Designing a nanobody against a Streptomyces alpha/beta hydrolase

This site on an alpha/beta hydrolase from an unclassified Streptomyces posed a mixed chemical problem. Loops rich in glycine, proline and acidic residues lay beside helices bearing aliphatic and aromatic side chains. A binder had to cover nonpolar surface while leaving nearby charges and backbone groups either paired or in water.

The target sequence, possibly one domain of the enzyme: MTGLHVAEAGASGPLLLCLHGIGSSSAAFAPQLEGLAAHARVLAWDAPGYGRSPDPEAPLDLDGFADAAAGVIRARGSSAHVLGVSWGGVIALRLATRHPDLVDSVIVADSSAGSGT

The starting design, a 115-residue nanobody: QVQLVESGGGLVQAGGSLRLSCAASGFTIIGTLNAWYRQAPGKEREWVAAIYPSGGSTKYADSVKGRFTISRDNAKNTVYLQMNSLKPEDTAVYYCYVDGFYDYWGQGTQVTVSA

Predicted starting complex, target first:
Amino acid sequence: MTGLHVAEAGASGPLLLCLHGIGSSSAAFAPQLEGLAAHARVLAWDAPGYGRSPDPEAPLDLDGFADAAAGVIRARGSSAHVLGVSWGGVIALRLATRHPDLVDSVIVADSSAGSGT
Amino acid sequence: QVQLVESGGGLVQAGGSLRLSCAASGFTIIGTLNAWYRQAPGKEREWVAAIYPSGGSTKYADSVKGRFTISRDNAKNTVYLQMNSLKPEDTAVYYCYVDGFYDYWGQGTQVTVSA
Repeated sequence: MTGLHVAEAGASGPLLLCLHGIGSSSAAFAPQLEGLAAHARVLAWDAPGYGRSPDPEAPLDLDGFADAAAGVIRARGSSAHVLGVSWGGVIALRLATRHPDLVDSVIVADSSAGSGT
Repeated sequence: QVQLVESGGGLVQAGGSLRLSCAASGFTIIGTLNAWYRQAPGKEREWVAAIYPSGGSTKYADSVKGRFTISRDNAKNTVYLQMNSLKPEDTAVYYCYVDGFYDYWGQGTQVTVSA
């Protein structure tokens, strides 16, 4: 929960929090970090237990991932647009229901580009 | 269609050992968090062990530390729980779990440890 790795780009504008799919990391959002930084503060997390983020002592449930994402938003501003890919989309929707005041909008992308390699 | 099938349970005397297996099909376990949970009669399901995708680090509930070892074999798409020094308190149905799939619990495998 504390010490999550978050790749960041951009200096001003609305926050965009990017949540990766299962088996992935913040590296999946290199295009958003590069392409949107002029218009937004882009935050691409490594979820707890993934990438360069620490492993939780016990597995998180979906609420735990949503609360961790809420912490990332709160540390950087009052609210964010949220982009979730595949499993990250499930987290994004849970985040919006648990913490509606933190979520300006949700964009869910499916895993069609990465299906099964 | 995702399927998780637990096996390897049985009746064993206290101090004995068992190895549980969880065979996954319909997806690969590579890059996922894998875990074991257990549920004793009249109790809530509790977490036992986890293996994380990053470098394969492992975590254990305090009640099983030093006795249980979680591992996986990516080639067989299978997660294991080696249970040593078994106690009657370990008697439960054991379930495997994979991160990223909602509430997919198999039938589990019964472990019964007699005094």

All structures and binding outcomes here were computed, and none was measured. Numbering runs sequentially along each chain and follows no antibody scheme. Each variant was compared with the parent sequence, the best design at that point, and every edit was to the binder.

Variant 1. Tyrosine in place of Gly100, in CDR3, made the modelled interaction weaker. The glycine had grazed the target's Ile22 and Trp87, and the tyrosine only brushed Ile22. In this setting the ring apparently added bulk without useful packing.

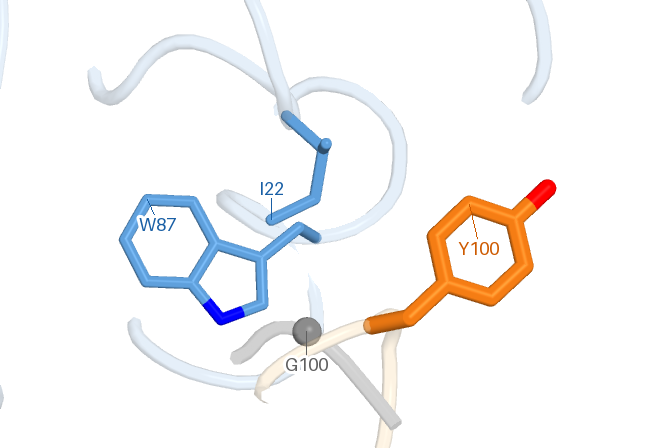
Tyrosine in place of Gly100 near the target's Ile22 and Trp87, with the old side chain gray, the new one orange and target residues blue. The close-ups each come from a single predicted structure, whose polar contacts are dashed; the text counts only contacts that most of the models share.

Variant 2. Arginine in place of Ser54, in CDR2, left predicted binding essentially unchanged. The serine's hydrogen bond to the backbone of the target's Gly51 gave way to a glancing contact, suggesting that the bond contributed little. The arginine formed no salt bridge.

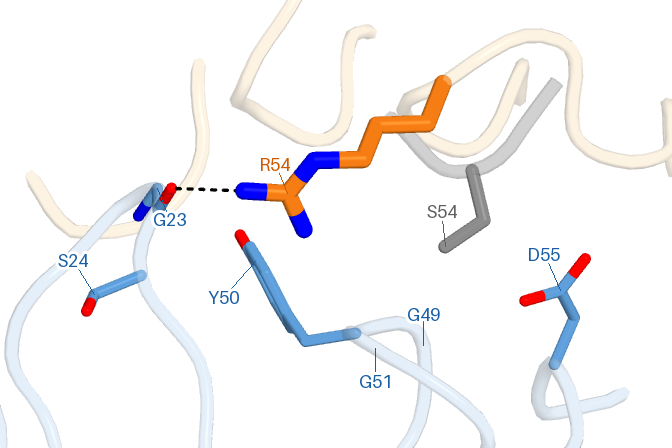
Arginine in place of Ser54, with the target's Gly49, Tyr50, Gly51 and Asp55.

Variant 3. Phenylalanine in place of Ala50, in CDR2, brought a large predicted loss. The alanine had rested against the target's Pro59, and the variant could not be placed reliably on the target. A space that suited a methyl group was probably too tight for a ring.

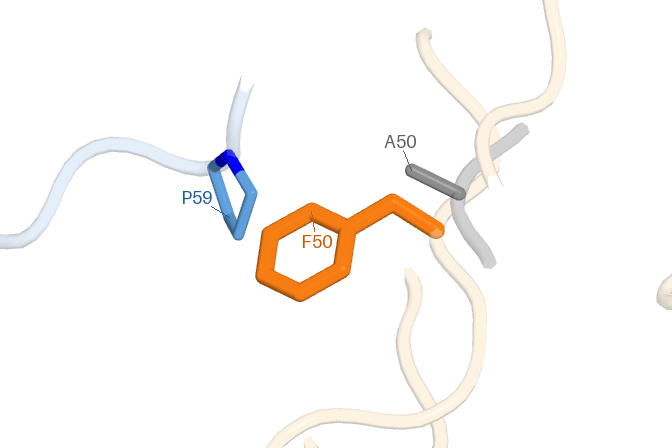
Phenylalanine in place of Ala50, with the target's Pro59.

Variant 4. With arginine in place of Tyr52, in CDR2, the modelled interface deteriorated sharply. The tyrosine had lain against the target's Gly49, Asp55 and Pro56 and hydrogen-bonded to the Pro56 backbone. No dependable binding arrangement remained. Despite the acidic neighbourhood, a flexible cation seemed a poor substitute for a flat ring with a hydroxyl.

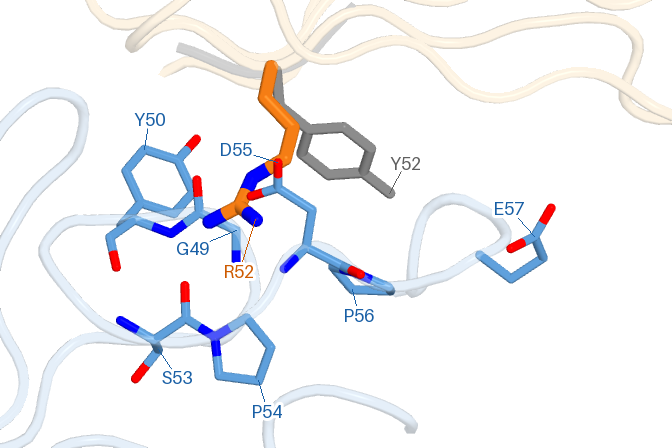
Arginine in place of Tyr52, overlaid on the earlier design's pose, with the target's Gly49, Asp55, Pro56 and Glu57.

Variant 5. Phenylalanine in place of Tyr52, together with isoleucine in place of Ser57, was expected to give a much weaker binder. Both CDR2 edits removed a hydroxyl, from residues that had bonded to the target's Pro56 backbone and Asp55 respectively. The binding mode became uncertain, and the loss could not be assigned to either edit alone.

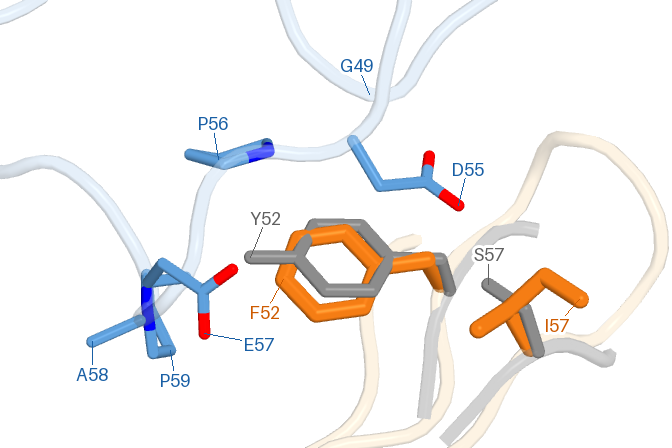
Phenylalanine in place of Tyr52 and isoleucine in place of Ser57, with the target's Gly49, Asp55 and Pro56.

Variant 6. Alanine in place of Ser57 produced a predicted loss. The serine had hydrogen-bonded to the target's Asp55, which the alanine scarcely reached. Because this edit removed only a hydroxyl, it suggested that the carboxylate benefited from a donor here.

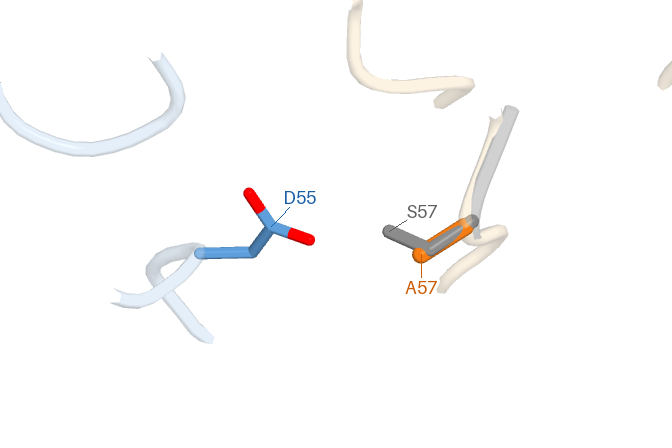
Alanine in place of Ser57, with the target's Asp55.

Variant 7. With alanine in place of Gly31, in CDR1, the modelled interaction got stronger. A backbone-to-backbone hydrogen bond with the target's Gly23 was replaced by faint contacts with Gly23 and Tyr50. Meanwhile the binder's Phe101, in CDR3, settled against the target's Ser86 and Val90. The benefit may therefore have been indirect, with the less flexible alanine shifting how the loops sat. The edit entered the parent sequence.

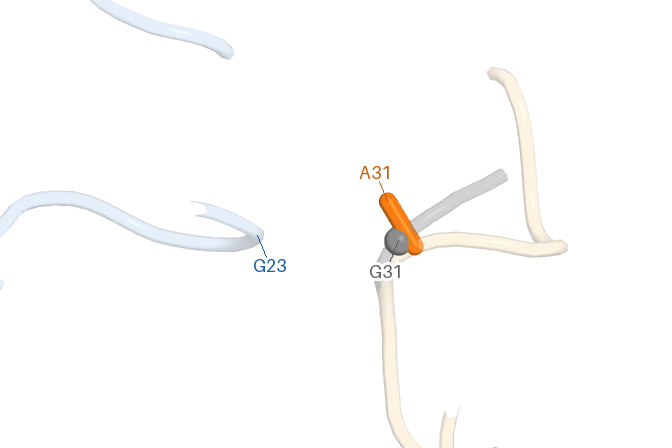
Alanine in place of Gly31, with the target's Gly23.

Variant 8. Lysine in place of Tyr52 and leucine in place of Phe101 together caused a large predicted loss. The tyrosine had held the target's loop around Pro56, and the phenylalanine had covered Ser86 and Val90. With both rings gone, no trustworthy complex emerged, and either edit could have been responsible.

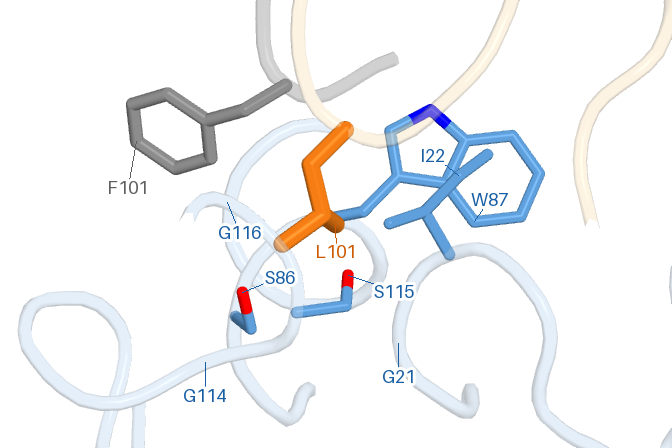
Leucine in place of Phe101, overlaid on the earlier design's pose, with the target's Ile22, Ser86 and Trp87.

Variant 9. Tyrosine in place of Gly100, now alongside Ala31, made the modelled interaction much weaker. Where glycine had skimmed the target's Ile22 and Trp87, the ring pressed on Ile22. However, the backbone of the binder's Leu33 lost a hydrogen bond to the target's Tyr50, so fitting the ring may have displaced CDR1.

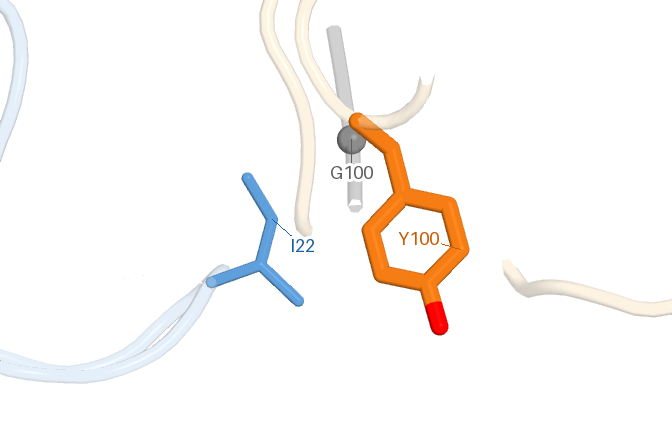
Tyrosine in place of Gly100, with the target's Ile22.

Variant 10. Glutamate in place of Leu33, in CDR1, was expected to make a far weaker binder. The leucine had leaned on the target's Pro59 while its backbone bonded to Tyr50, and the variant had no well-defined position on the target. Burying a carboxylate against nonpolar surface, in an already acidic region, was probably costly.

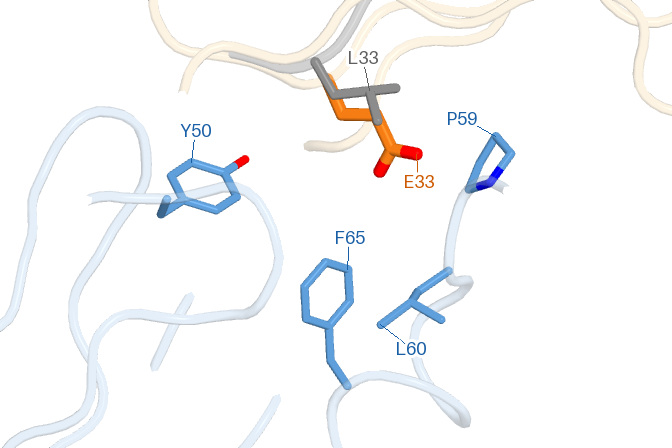
Glutamate in place of Leu33, with the target's Tyr50, Pro59 and Phe65.

Variant 11. Leucine in place of Tyr52 led to a steep predicted loss, and the complex could no longer be modelled with confidence. Leucine offered neither the flat face that had covered the target's Gly49, Asp55 and Pro56 nor a donor for the Pro56 backbone. Hydrophobicity alone was apparently insufficient.

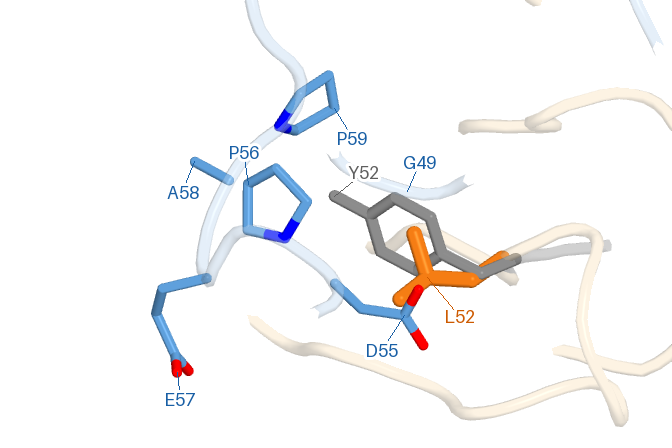
Leucine in place of Tyr52, overlaid on the earlier design's pose, with the target's Gly49, Asp55 and Pro56.

Variant 12. The modelled interface deteriorated with arginine in place of Gly100. The arginine lay more fully against the target's Ile22, and the binder's framework Trp47 reached Glu57. But the binder's Thr32 left Ile22, Leu33 lost its bond to Tyr50, and Phe101 left Ser86. The long side chain seemed to gain its contact at its neighbours' expense.

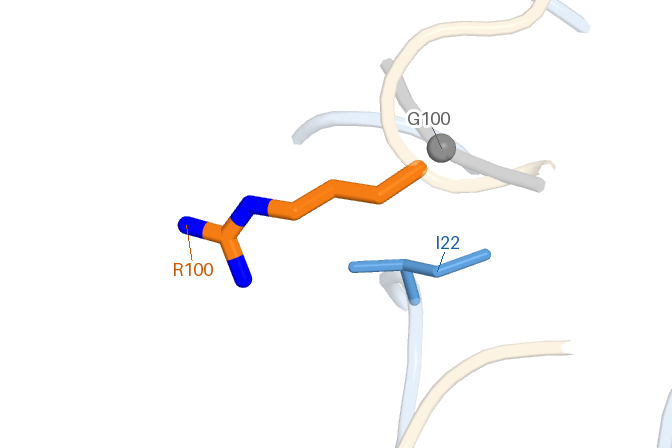
Arginine in place of Gly100, with the target's Ile22.

Variant 13. Phenylalanine in place of Gly100 gave a predicted loss. The ring nestled against the target's Ile22 and Trp87, which glycine had hardly touched, and the binder's Ala31 gained a backbone bond with Gly23. These added contacts did not explain the result.

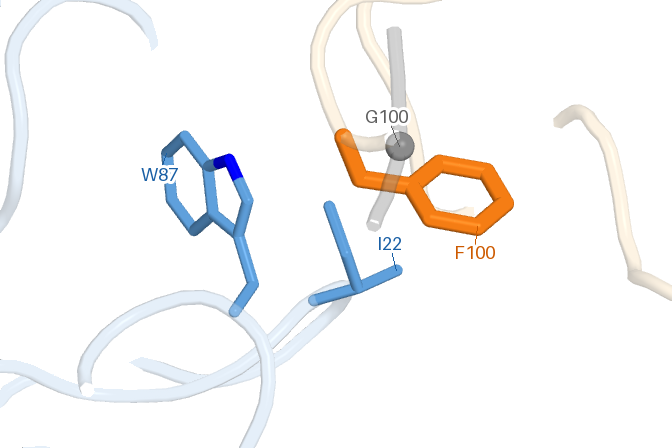
Phenylalanine in place of Gly100, with the target's Ile22 and Trp87.

Variant 14. Valine in place of Asp99, in CDR3, brought a predicted gain. The aspartate had hydrogen-bonded to the target's Tyr50, whereas valine packed against the helical Leu62 and Phe65. The binder's Leu33 also met Phe65, Ala35 reached Pro59, and the backbone bond to Tyr50 passed from Leu33 to Ala31, although Tyr52 lost touch with Gly49. A nonpolar side chain probably suited this greasy patch better than a charge that had to shed water. Val99 was carried forward.

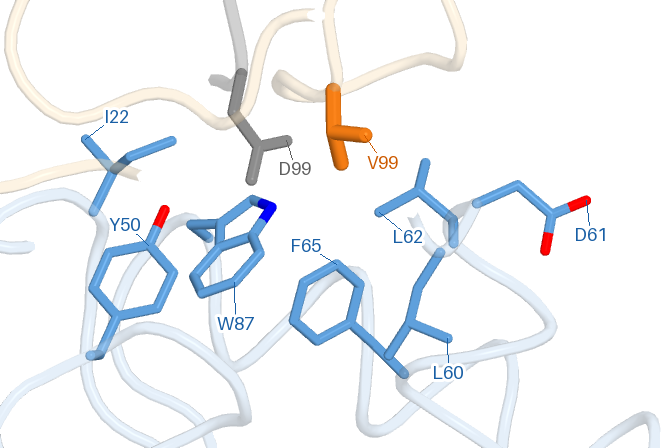
Valine in place of Asp99, with the target's Tyr50, Leu62 and Phe65.

Variant 15. With methionine in place of Ala31, the modelled interaction stayed about level. The backbone bond to the target's Tyr50 persisted, and the longer side chain added packing on Gly23. The position appeared to tolerate size without rewarding it, and the parent sequence kept alanine.

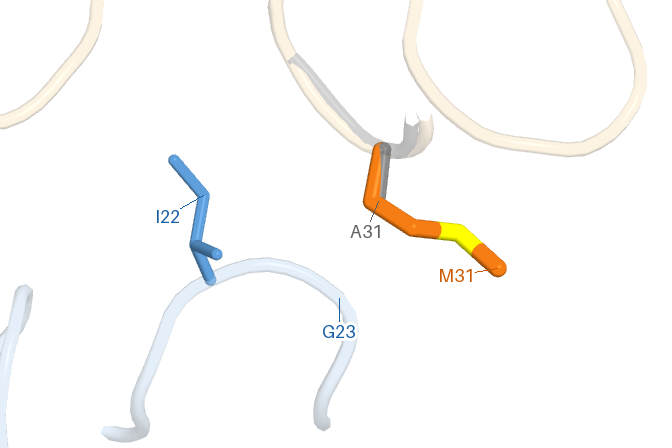
Methionine in place of Ala31, with the target's Ile22 and Gly23.

Variant 16. Valine in place of Phe101 made the modelled interaction far weaker. The ring had spanned the target's Ser86, Trp87 and Val90, while valine only grazed Trp87. The binder's Ala31 also lost its bond to Tyr50, and Val99 slipped off Leu62. The large side chain had likely helped to seat the surrounding loops too.

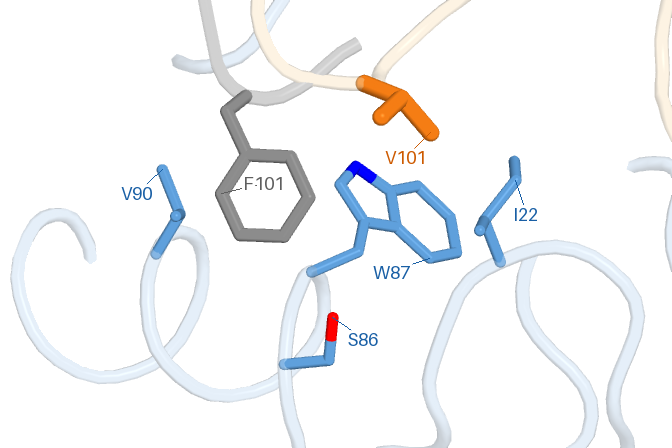
Valine in place of Phe101, with the target's Ser86, Trp87 and Val90.

Variant 17. With isoleucine in place of Leu33 and tyrosine in place of Gly100, the modelled interface improved. Leucine had contacted the target's Pro59 and Phe65, whereas isoleucine lay against Tyr50. The new tyrosine packed on Ile22 and kept the backbone bond to Trp87 that glycine had made in this parent sequence. The binder's Tyr52 regained Gly49 and Val99 reached Asp61, while Lys59 lost its salt bridge with Glu57 and Tyr97 its bond to the Leu60 backbone. Since Tyr100 had brought predicted losses before, Ile33, the inherited Val99 or both may have helped accommodate it. Neither edit could be credited alone, and both were kept.

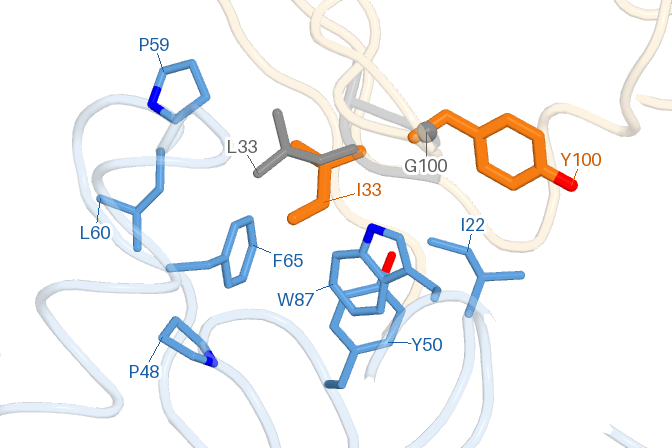
Isoleucine in place of Leu33 and tyrosine in place of Gly100, with the target's Ile22, Tyr50, Pro59, Phe65 and Trp87.

Variant 18. Valine in place of Ile33, combined with aspartate in place of Ser54, gave neither a predicted gain nor a loss. Valine preserved the packing on the target's Tyr50. The aspartate found no lasting partner, whereas serine had bonded to the Gly49 backbone. The binder's Ser57 gained a backbone bond to Asp55 and Lys59 recovered its salt bridge with Glu57, so opposing effects may have cancelled. Neither edit was retained.

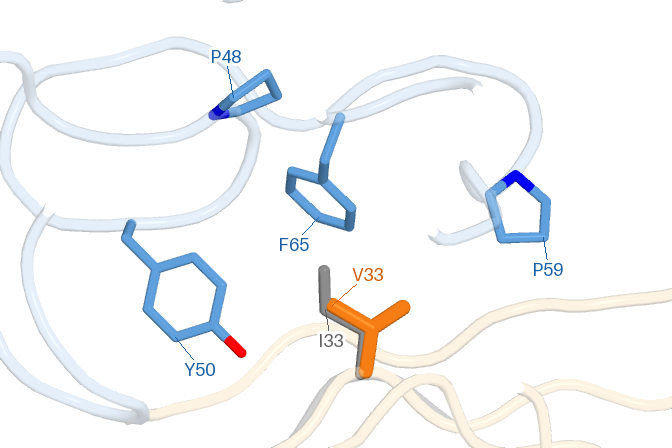
Valine in place of Ile33, with the target's Pro48, Tyr50, Pro59 and Phe65.

Variant 19. Valine in place of Tyr52 was expected to yield a much weaker binder. It kept contact with the target's Asp55 but lost Gly49, Pro56 and the hydrogen bond to the Pro56 backbone. The binder's Trp47 and Lys59 also came away from Glu57, suggesting that the tyrosine had steadied this whole side of the interface.

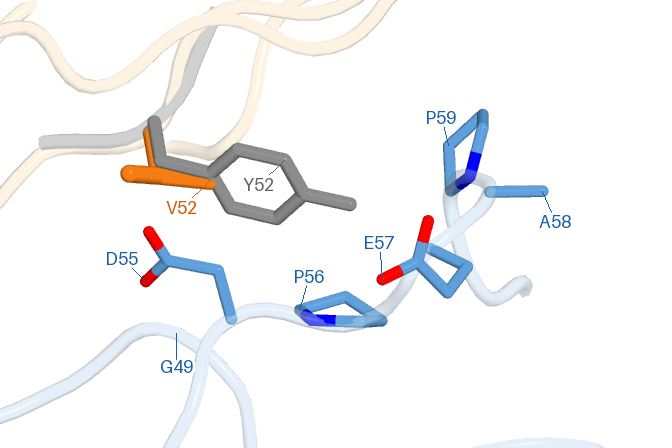
Valine in place of Tyr52, with the target's Gly49, Asp55, Pro56 and Glu57.

The best design was variant 17, carrying Ala31, Ile33, Val99 and Tyr100. Its interface was modelled with confidence, and it was expected to be a far stronger binder than the starting design.

Its sequence: QVQLVESGGGLVQAGGSLRLSCAASGFTIIATINAWYRQAPGKEREWVAAIYPSGGSTKYADSVKGRFTISRDNAKNTVYLQMNSLKPEDTAVYYCYVVYFYDYWGQGTQVTVSA

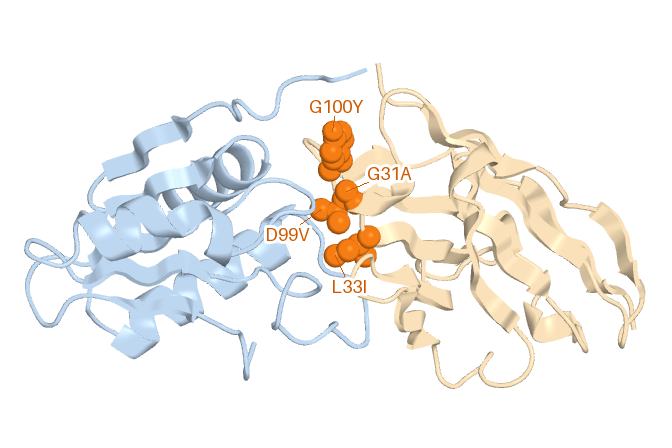
The final complex, with the target pale blue, the binder pale orange and the side chains that differ from the start as orange spheres.

Along the target's acidic loop, the predictions favored tyrosine at binder position 52, covering Gly49, Asp55 and Pro56 and bonding to the backbone. They also favored a small donor at 57 for Asp55, and a small side chain at 50 against Pro59, which the framework's Tyr37 and Trp47 helped enclose. On the helical side, they favored valine at 99 for Leu62 and Phe65, and a large side chain such as phenylalanine at 101 for Trp87 and Val90. Alanine or methionine suited 31, and a branched aliphatic residue at 33 suited the target's Tyr50. Tyrosine at 100, against Ile22, was favored only in company with Ile33 and Val99, while position 54 appeared permissive.

The predictions argued against replacing Tyr52, crowding position 50, shrinking Phe101, or placing an acid at 33 or 99. Positive charge added at 52, 54 or 100 brought no predicted gain despite the target's acidic residues. The binder's Asp103 bonded to the target's Leu62 backbone but sat close to the like-charged Asp61, a possible liability that no variant tested.